Reading an Antibody's Grip on the Arginine-Rich, Aromatic Face of a Bacterial DNA-Binding Protein

How does an antibody hold a surface built to hold DNA? The target here is a single-stranded DNA-binding protein from Betaproteobacteria, and the site is a mixed one. Arginines crowd it with positive charge, aromatic side chains lie between them, and a few acidic residues break the pattern. A binder has to cover the greasy rings, answer the positive charge, and avoid setting like charges against each other. The binder is an antibody Fv, with a heavy chain (HC) and a light chain (LC), each numbered sequentially from its first residue. All structures and verdicts below come from computation; nothing here was measured at the bench.

Target sequence: MITALVTGKLAALAQSRSDGPSGRPFVTARLQVRQDAGDFVAVFASAADPAVMRTLLEAEPGATLTLGGELVASVWMPEDGSPVRPSLRLHADQVTVLRPSRRRVRQLREKGEVSS

Starting design: VH: QVQLVQSGAEVKKPGASVKVSCKASGYTFTNNAINWVRQAPGQGLEWMGWINPKEGRTNYAQKVQGRVTMTADTSTSTAYMDLRSLRSDDTAVYYCARPYSPYALTEGDNEDVWGQGTTVTVSS VL: DIVMTQTPLSLSVTPGQPASISCKSSQSLLDDPYILTLYWYLQKPGQPPQLLIYEASNRASGVPDRFSGSGSGTDFTLKISRVEAEDVGIYYCMQLRRGLYTFGQGTKVEIK

Structure prediction before any mutation:
């Protein structure tokens, strides 16, 4: 078992799902994670904890998040013809919003809820 | 800055072949697939297939399977689509494209980019 | 084979009024648990297609806020909150599944 903390930017709106084997609700999200060479790797997160799900569904693309949980690594051949990529899947049970999206920060500043 | 520039218009007779080129610039050619999409006059968009330039892997639409060959030359950053045994209903504008990909390695690699189109006319 | 069915096929809209386009897939697009492979394109007259919406609901760079996408599974919707003259053209939904791309038939949007 690999336990990890992963920090990255939310790449697209998180999705609410219920089509797993149990039929119970879960959320999926994709993070773009910067590596030292300036490249990105994708991390595919899923969450079933209600608080984590809620935080993910409220986040906008571009927000910086840290997710914690069990990491499963494999190799994947994308169906869109892209070259072989790592498949990094995270079963997240923790989430922290480190930095809201630039759009969200602008909205909060306009309301006077945060200082610049 | 990312560009796909296609070869010029072609007029062909039934039974001939056509080879359309698509030269990429402004990005690492081997990072993404190149797709080919055609549009017959007054009709919708029809996907023909893609090629992975790094490995030469291809996937073709059923309708053109057996008549199409897609290739890529990494030394010139150029993709090619060769369509054989042409028929009058192959008359179309042929586009190459690098569609959005959620698997991009950099932000520039996930931009949706299309060539200008190449008109192929098949007439007897 | 997956069939993508768009309705309506043609839409005439008074400027400033909303428009809604439906795209229905013959099979669920939830094959991948993390990536919803549904896209919306606009083809303006005489131009190549341009991406509007990726992964069902995410606006592409430079796309105005009046465009929004929604849906999951088999039923997807593109909404234009207030149609402008520059929005005229043919709208396509597109999907990727099992290595194959499929376009809908297209919806022609024009101003009346």
């Amino acid at each position: 078992m690999i336990t990890a903390l992963v920090t990255g930017k939310l790449a697209a709106l998180a999705q609410s799902r219920s089509d797993g084997p149990s039929g119970r609700p879960f959320v999926t999200a994709r993070l773009q994670v910067r590596q030292d060479a300036g490249d990105f790797v994708a991390v595919f997160a899923s969450a079933a904890d209600p608080a984590v799900m809620r935080t993910l569904l409220e986040a906008e693309p571009g927000a910086t998040l840290t997710l914690g949980g069990e990491l499963v690594a494999s190799v994947w051949m994308p169906e869109d013809g892209s070259p072989v990529r790592p498949s990094l899947r995270l079963h997240a049970d923790q989430v922290t919003v480190l930095r809201p999206s630039r759009r969200r920060v602008r909205q909060l500043r306009e309301k006077g809820e945060v200082s610049s | 800055q990312v560009q796909l520039v296609q070869s010029g218009a072609e007029v062909k007779k039934p039974g001939a072949s056509v080879k359309v080129s698509c030269k990429a610039s402004g990005y690492t050619f081997t990072n993404n697939a190149i797709n080919w999409v055609r549009q017959a006059p007054g009709q919708g968009l029809e996907w023909m297939g893609w090629i992975n330039p790094k490995e030469g892997r291809t996937n073709y639409a059923q309708k053109v399977q057996g008549r199409v060959t897609m290739t890529a030359d990494t030394s010139t950053s150029t993709a090619y689509m060769d369509l054989r045994s042409l028929r009058s209903d192959d008359t179309a504008v042929y586009y190459c494209a690098r569609p959005y990909s959620p698997y991009a390695l950099t932000e520039g690699d996930n931009e949706d980019v299309w060539g200008q189109g190449t008109t192929v006319t098949v007439s007897s | 084979d997956i069939v993508m069915t768009q309705t309506p096929l043609s839409l005439s809209v008074t400027p400033g009024q909303p428009a809604s386009i439906s795209c229905k897939s013959s099979q669920s697009l939830l094959d991948d648990p993390y990536i919803l492979t549904l896209y919306w394109y606009l083809q303006k007259p005489g131009q190549p297609p341009q991406l509007l919406i990726y992964e069902a609901s995410n606006r592409a760079s430079g796309v105005p806020d009046r465009f929004s996408g929604s849906g999951s599974g088999t039923d997807f919707t593109l909404k234009i909150s207030r149609v402008e003259a520059e929005d005229v053209g043919i709208y396509y939904c597109m999907q990727l599944r099992r290595g194959l791309y499929t376009f809908g038939q297209g919806t022609k949007v024009e101003i009346k």

In the starting model, the third heavy-chain loop lies across the middle of the site. HC Y103 packs on target W76, P78 and D80, HC S101 hydrogen-bonds to D80 and S82, and HC Y100 hydrogen-bonds to R30. The first light-chain loop lies along R17, T28 and F44, while LC E55 forms a salt bridge with R30. Each design below changes the running best, which at first is this starting design.

What happens with HC S101G/Y103R/T106Q and LC P33Q? This design is far less likely to bind, by the model, and the running best stays. HC Y103 covered W76, P78 and D80; R103 keeps only W76. G101 loses the hydrogen bonds to D80 and S82, Q106 still makes only slight contact, and LC Q33 trades backbone bonds to R17 and T28 for packing on W76. A likely reason is that a charged chain replaces an aromatic one beside the target's own arginines.

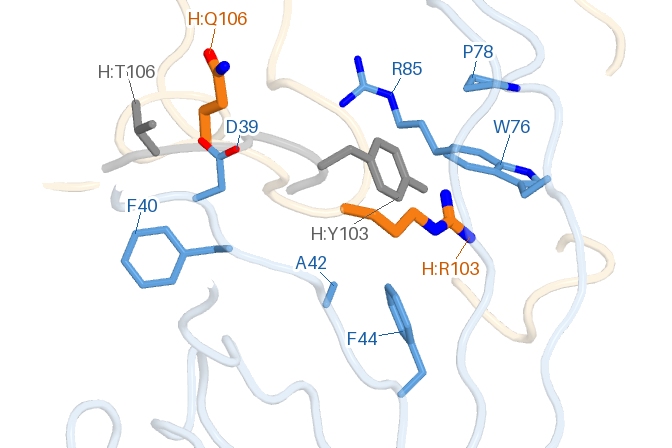
HC Y103R and T106Q, with the old side chains gray, the new ones orange and target residues including W76, R85 and F40 blue. These views use one predicted model apiece and draw its polar contacts as dashes; some don't hold up in repeat predictions, and the text doesn't count them.

What do HC N31R/S101E and LC P33R/L36A do together? They are predicted to destabilize the complex, so the running best is kept. HC E101 swaps its bonds to D80 and S82 for a salt bridge with R85, and LC R33 packs on W76. HC R31 keeps the backbone bond to R85, and LC A36 loses only a slight contact. The binder also shifts on the target, so no single replacement can be blamed, though adding two arginines to an arginine-rich face plausibly hurts.

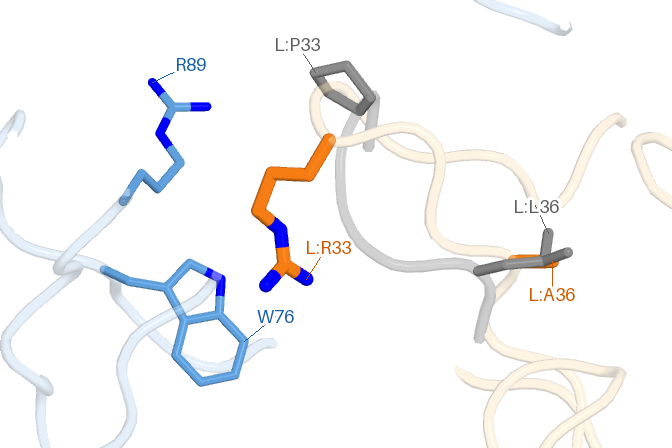
LC P33R and L36A near target W76 and R89, with the old binder laid onto the new pose.

Does the design change for better or worse with HC Y103W and LC P33F? Predicted affinity is higher, and this becomes the running best. HC W103 keeps W76 and P78, adds F44 and R85, and retains its backbone bond to R85. LC P33 offered only backbone bonds to R17 and T28; F33 packs on F44, W76, S87 and R89. Larger aromatic surfaces probably suit this cluster of rings and arginines, but the two replacements arrive together and share the credit.

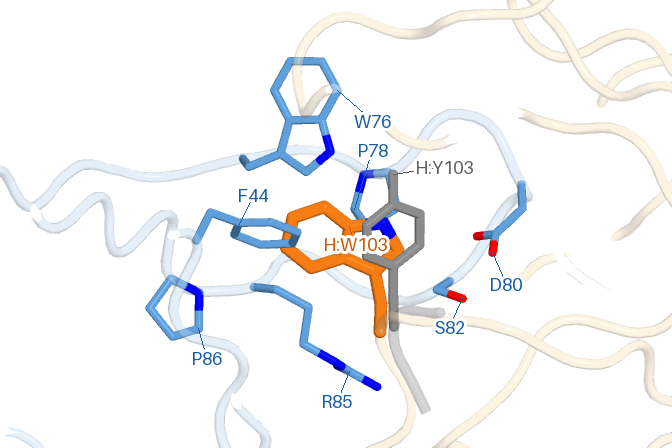
HC Y103W beside target F44, W76, P78 and R85.

How does the running best respond to LC E55Q/R97S? It is expected to be hurt badly, and both replacements are dropped. LC E55, in the second light-chain loop, held R30 through a salt bridge; Q55 makes only slight contact there. S97, like R97 before it, has little contact with E79. The lost negative charge opposite R30 is the likelier cause, although LC F33 also loses its packing on F44.

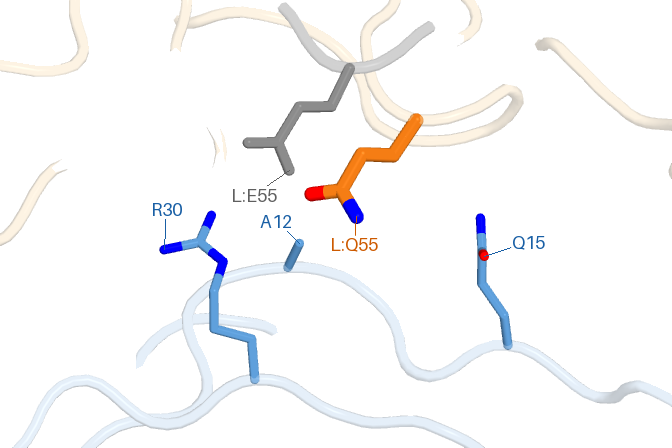
LC E55Q beside target R30, A12 and Q15.

What follows from HC L105V/T106H, near the end of the third heavy-chain loop? The pair is predicted to stabilize the complex and is carried forward. V105 repeats what L105 did, pairing backbone to backbone with F40 and packing on R85. The visible gain is at 106, where T106 had little contact and H106 packs on G38 and hydrogen-bonds to D39. A polar ring near an acidic residue is a sensible match, but nothing here separates it from the valine.

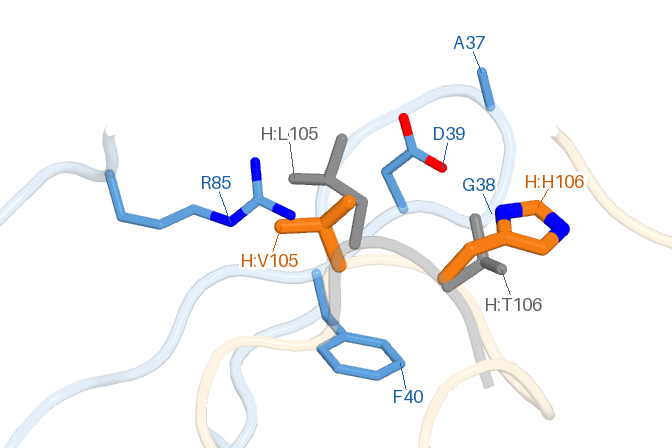
HC L105V and T106H beside target G38, D39, F40 and R85.

And HC P102T with LC D31N/D32Y/L36N? The model rates this design more likely to bind, and it becomes the running best. HC T102 keeps R30 and adds F44. LC D32 had a backbone bond to R89 but sat close to E79, another negative charge; Y32 packs on W76 and R89 and hydrogen-bonds to R89. N31 and N36 gain no steady contact. Removing that repulsion may help, and LC R97 now forms a salt bridge with E79, but the four replacements come as a set.

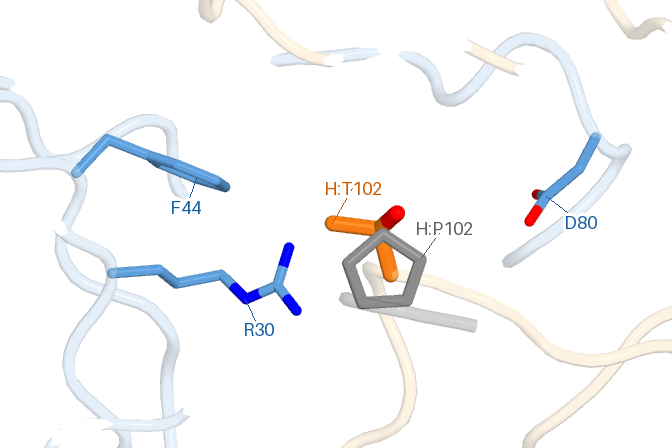
HC P102T beside target R30, F44 and D80.

What is the effect of HC Y100I and LC Y34R? Predicted affinity is lower, so neither is kept. HC I100 cannot replace the hydrogen bond that Y100 made to R30. LC Y34 packed on R17, F26 and T28; R34 keeps F26, gains a salt bridge with D19 and bonds to R17 through its backbone. The new charge pair does not make up for the whole, perhaps because another arginine now sits near R17.

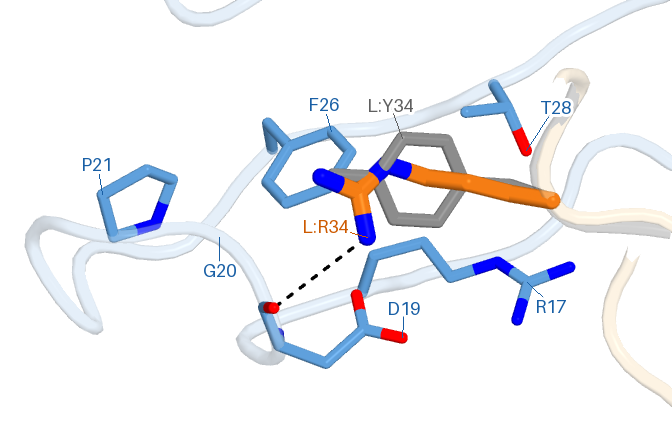
LC Y34R beside target R17, D19, F26 and T28.

Suppose HC N31L joins LC L30Y/F33K/G99N. The complex is predicted to be strongly destabilized, and the running best stands. LC K33 has only slight contact with F44, W76 and S87, where F33 packed firmly. HC L31 loses the backbone bond to R85. LC Y30 does gain a hydrogen bond to R17, and N99 packs on E79. Losing an aromatic ring and adding positive charge at LC 33 is a plausible main fault, though not an isolated one.

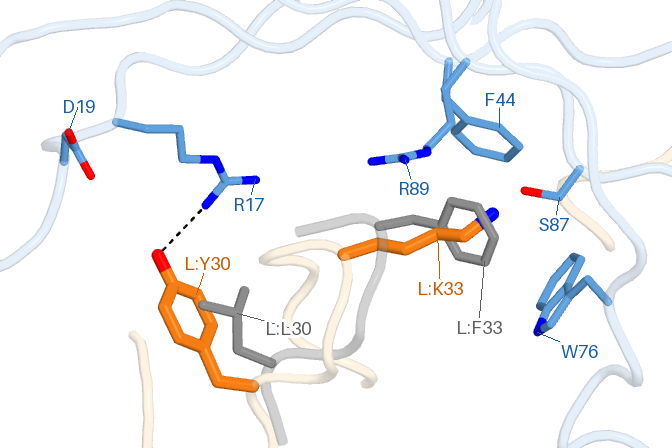
LC F33K and L30Y beside target F44, W76, R17 and R89.

Can LC R97T/G99R change the balance at E79? Hardly: the model expects binding about equal to the running best, which therefore stays. T97 gives up the salt bridge with E79, while R99 now packs on that same residue. One arginine may stand in for the other, so this edge of the site appears forgiving.

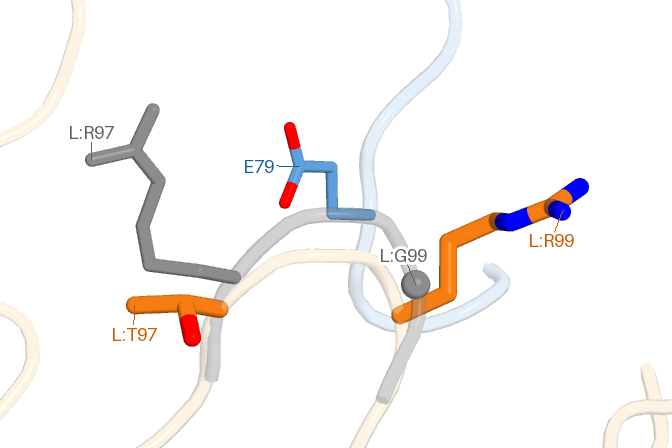
LC G99R and R97T beside target E79.

What about LC F33I/I35R, both in the first light-chain loop? The design is far less likely to bind, by the model, and is set aside. I33 keeps F44 but loses W76, S87 and R89. I35 packed on F44; R35 instead sits close to R30, like charge near like charge. Both changes plausibly hurt: a smaller, non-aromatic side chain in one place, repulsion in the other.

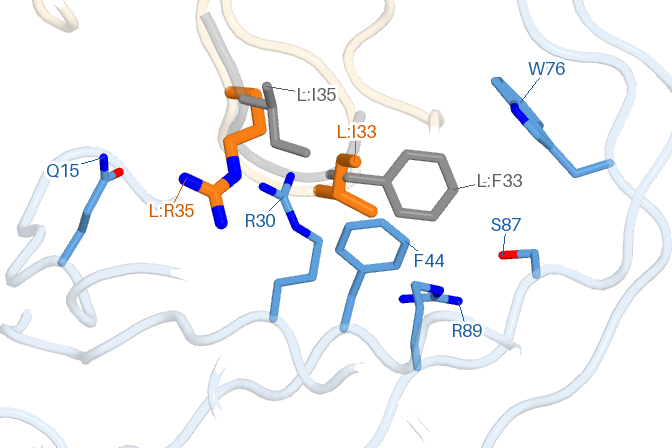
LC F33I and I35R beside target F44, W76, R30 and R89.

Does HC T102D, paired with LC G99A, make better use of R30? The design is expected to do worse, and the running best holds. D102 gains a salt bridge with R30 but loses T102's packing on F44; A99 changes little. An acid is a poor partner for an aromatic ring, which may outweigh the new charge pair.

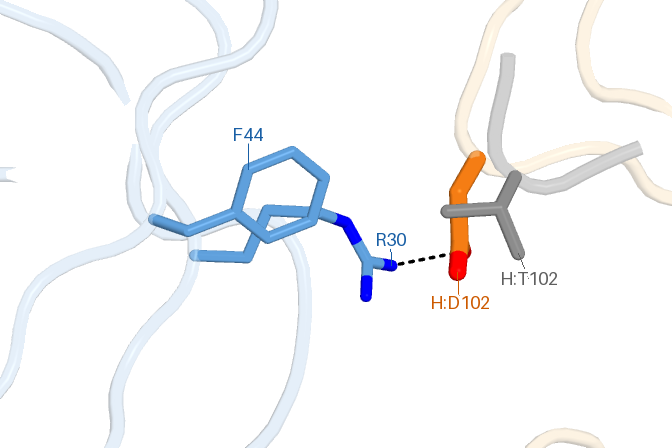
HC T102D beside target R30 and F44.

What do HC W103Y/V105L and LC Y32D/Y34D do as a group? Predicted affinity is much lower, and none of them is kept. The heavy-chain contacts are listed just as before, so they do not explain the drop. On the light chain, D32 loses W76 and bonds to R89 only through its backbone, while D34 gains a salt bridge with R17 but loses F26. Trading two aromatic rings for small acids is the likelier trouble.

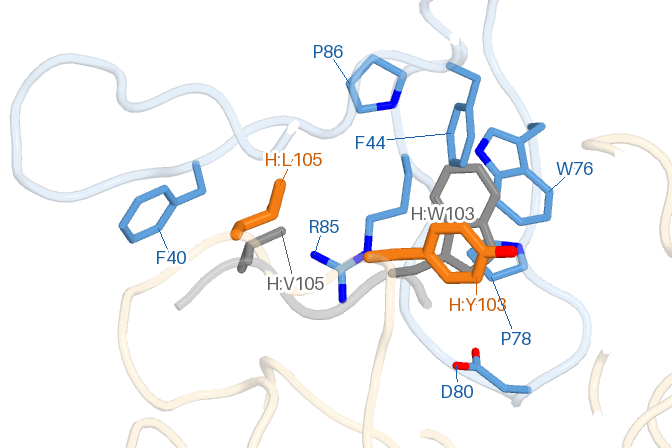
HC W103Y and V105L beside target F40, F44, W76 and R85.

How does HC S101N fare alongside LC L30E/F33V/N58W? The combination is predicted to weaken binding greatly, so the running best remains. HC N101 loses the hydrogen bonds to D80 and S82. LC V33 keeps only F44, E30 gains a salt bridge with R17 but sits close to acidic D19, and W58 packs on A12. The shrunken side chain at LC 33 probably contributes, among several suspects.

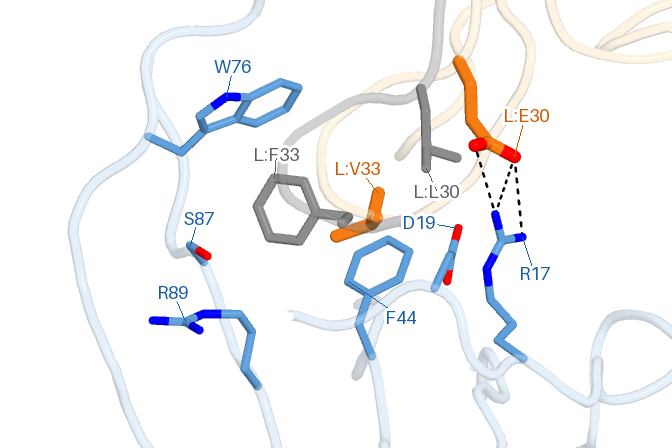
LC F33V and L30E beside target F44, W76, R17 and D19.

Do other aromatic rings serve as well, in HC W103Y/A104G with LC F33Y/Y34F? The model expects a large loss, and the running best is unchanged. HC Y103 loses F44 but gains D80 and a hydrogen bond to E79; G104 still makes slight contact. LC Y33 keeps F44, W76 and R89, and F34 keeps F26 and T28. HC T102 loses both R30 and F44. The contacts do not fully explain so large a fall.

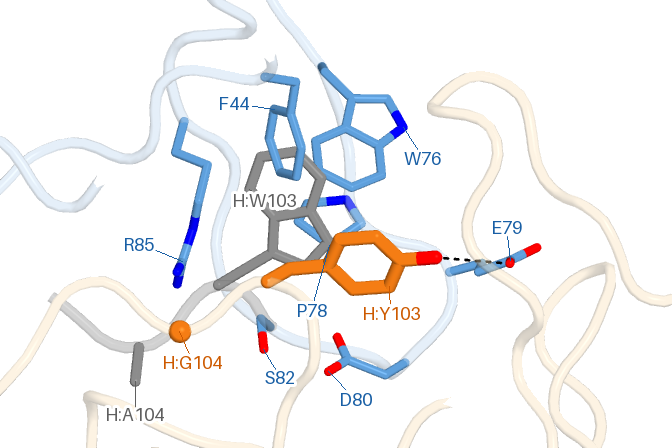
HC W103Y and A104G beside target F44, W76, E79 and R85.

What comes of HC V105Y with LC F33S? This design is expected to bind far less well, and it goes no further. HC Y105 keeps V105's contacts and adds P83 and a hydrogen bond to the backbone of V84. LC S33 keeps only F44 of F33's four partners. A small polar side chain probably cannot cover this aromatic patch, whatever the tyrosine adds.

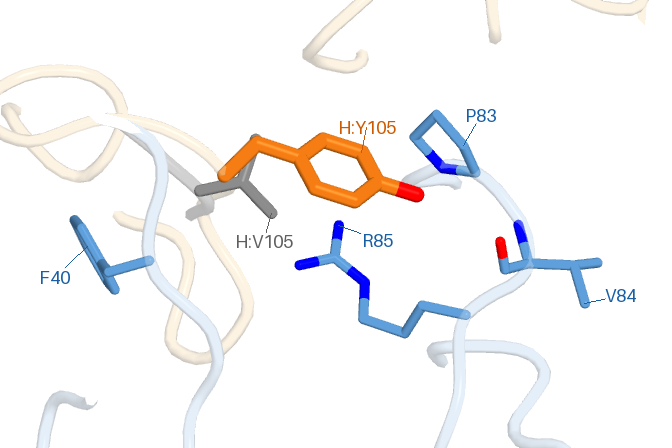
HC V105Y beside target F40, P83, V84 and R85.

Finally, what of HC T102P/V105L/H106T with LC Y32D? The complex is predicted to be far less stable, and the running best survives. P102 has only slight contact with R30, L105 loses its backbone pairing with F40, T106 loses the bond to D39, and LC D32 loses W76. With so many contacts gone at once, the fall is unsurprising, but its main cause stays unresolved.

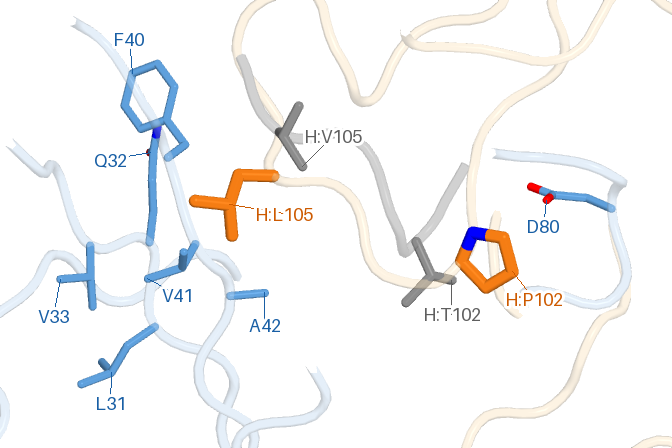
HC T102P and V105L near target F40 and D80, with the old binder laid onto the new pose.

The overall best is therefore the design carrying HC P102T/Y103W/L105V/T106H and LC D31N/D32Y/P33F/L36N, predicted to bind far better than the start.

Final design: VH: QVQLVQSGAEVKKPGASVKVSCKASGYTFTNNAINWVRQAPGQGLEWMGWINPKEGRTNYAQKVQGRVTMTADTSTSTAYMDLRSLRSDDTAVYYCARPYSTWAVHEGDNEDVWGQGTTVTVSS VL: DIVMTQTPLSLSVTPGQPASISCKSSQSLLNYFYINTLYWYLQKPGQPPQLLIYEASNRASGVPDRFSGSGSGTDFTLKISRVEAEDVGIYYCMQLRRGLYTFGQGTKVEIK

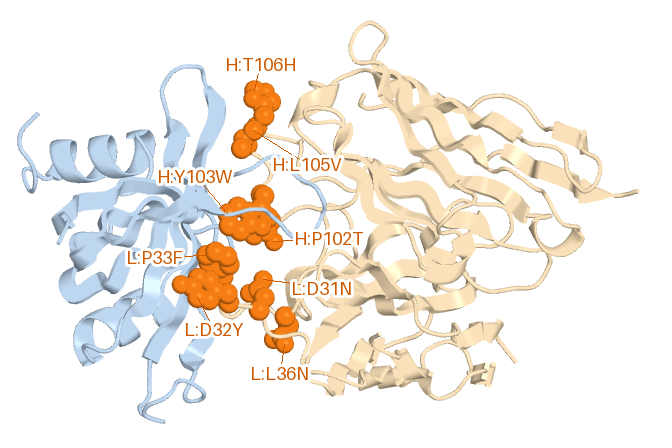
The whole final complex, with the target pale blue, the binder pale orange and the side chains that differ from the start as orange spheres.

What, then, does this target want from a binder? The predictions favor broad aromatic cover over F44 and W76, from HC W103 and LC F33. At LC 33, lysine, isoleucine, valine, serine and even tyrosine all appear in designs that fare far worse, though always with other changes. LC Y32 and Y34 seem best left aromatic; phenylalanine at 34 appears only in a losing group, so its own effect is unclear. Near R30, the model favors an acid at LC 55 and tyrosine at HC 100, yet an acid at HC 102, which also touches F44, does not help. At HC 101, small, polar serine suits D80 and S82; glycine, glutamate and asparagine all sit in weaker predicted designs. HC V105 and H106 look useful against F40 and D39, but were never tested apart. LC 97 and 99 seem more tolerant. Above all, the predictions advise against placing new positive charge among the target's arginines, and against counting a new salt bridge as a gain when it costs aromatic packing.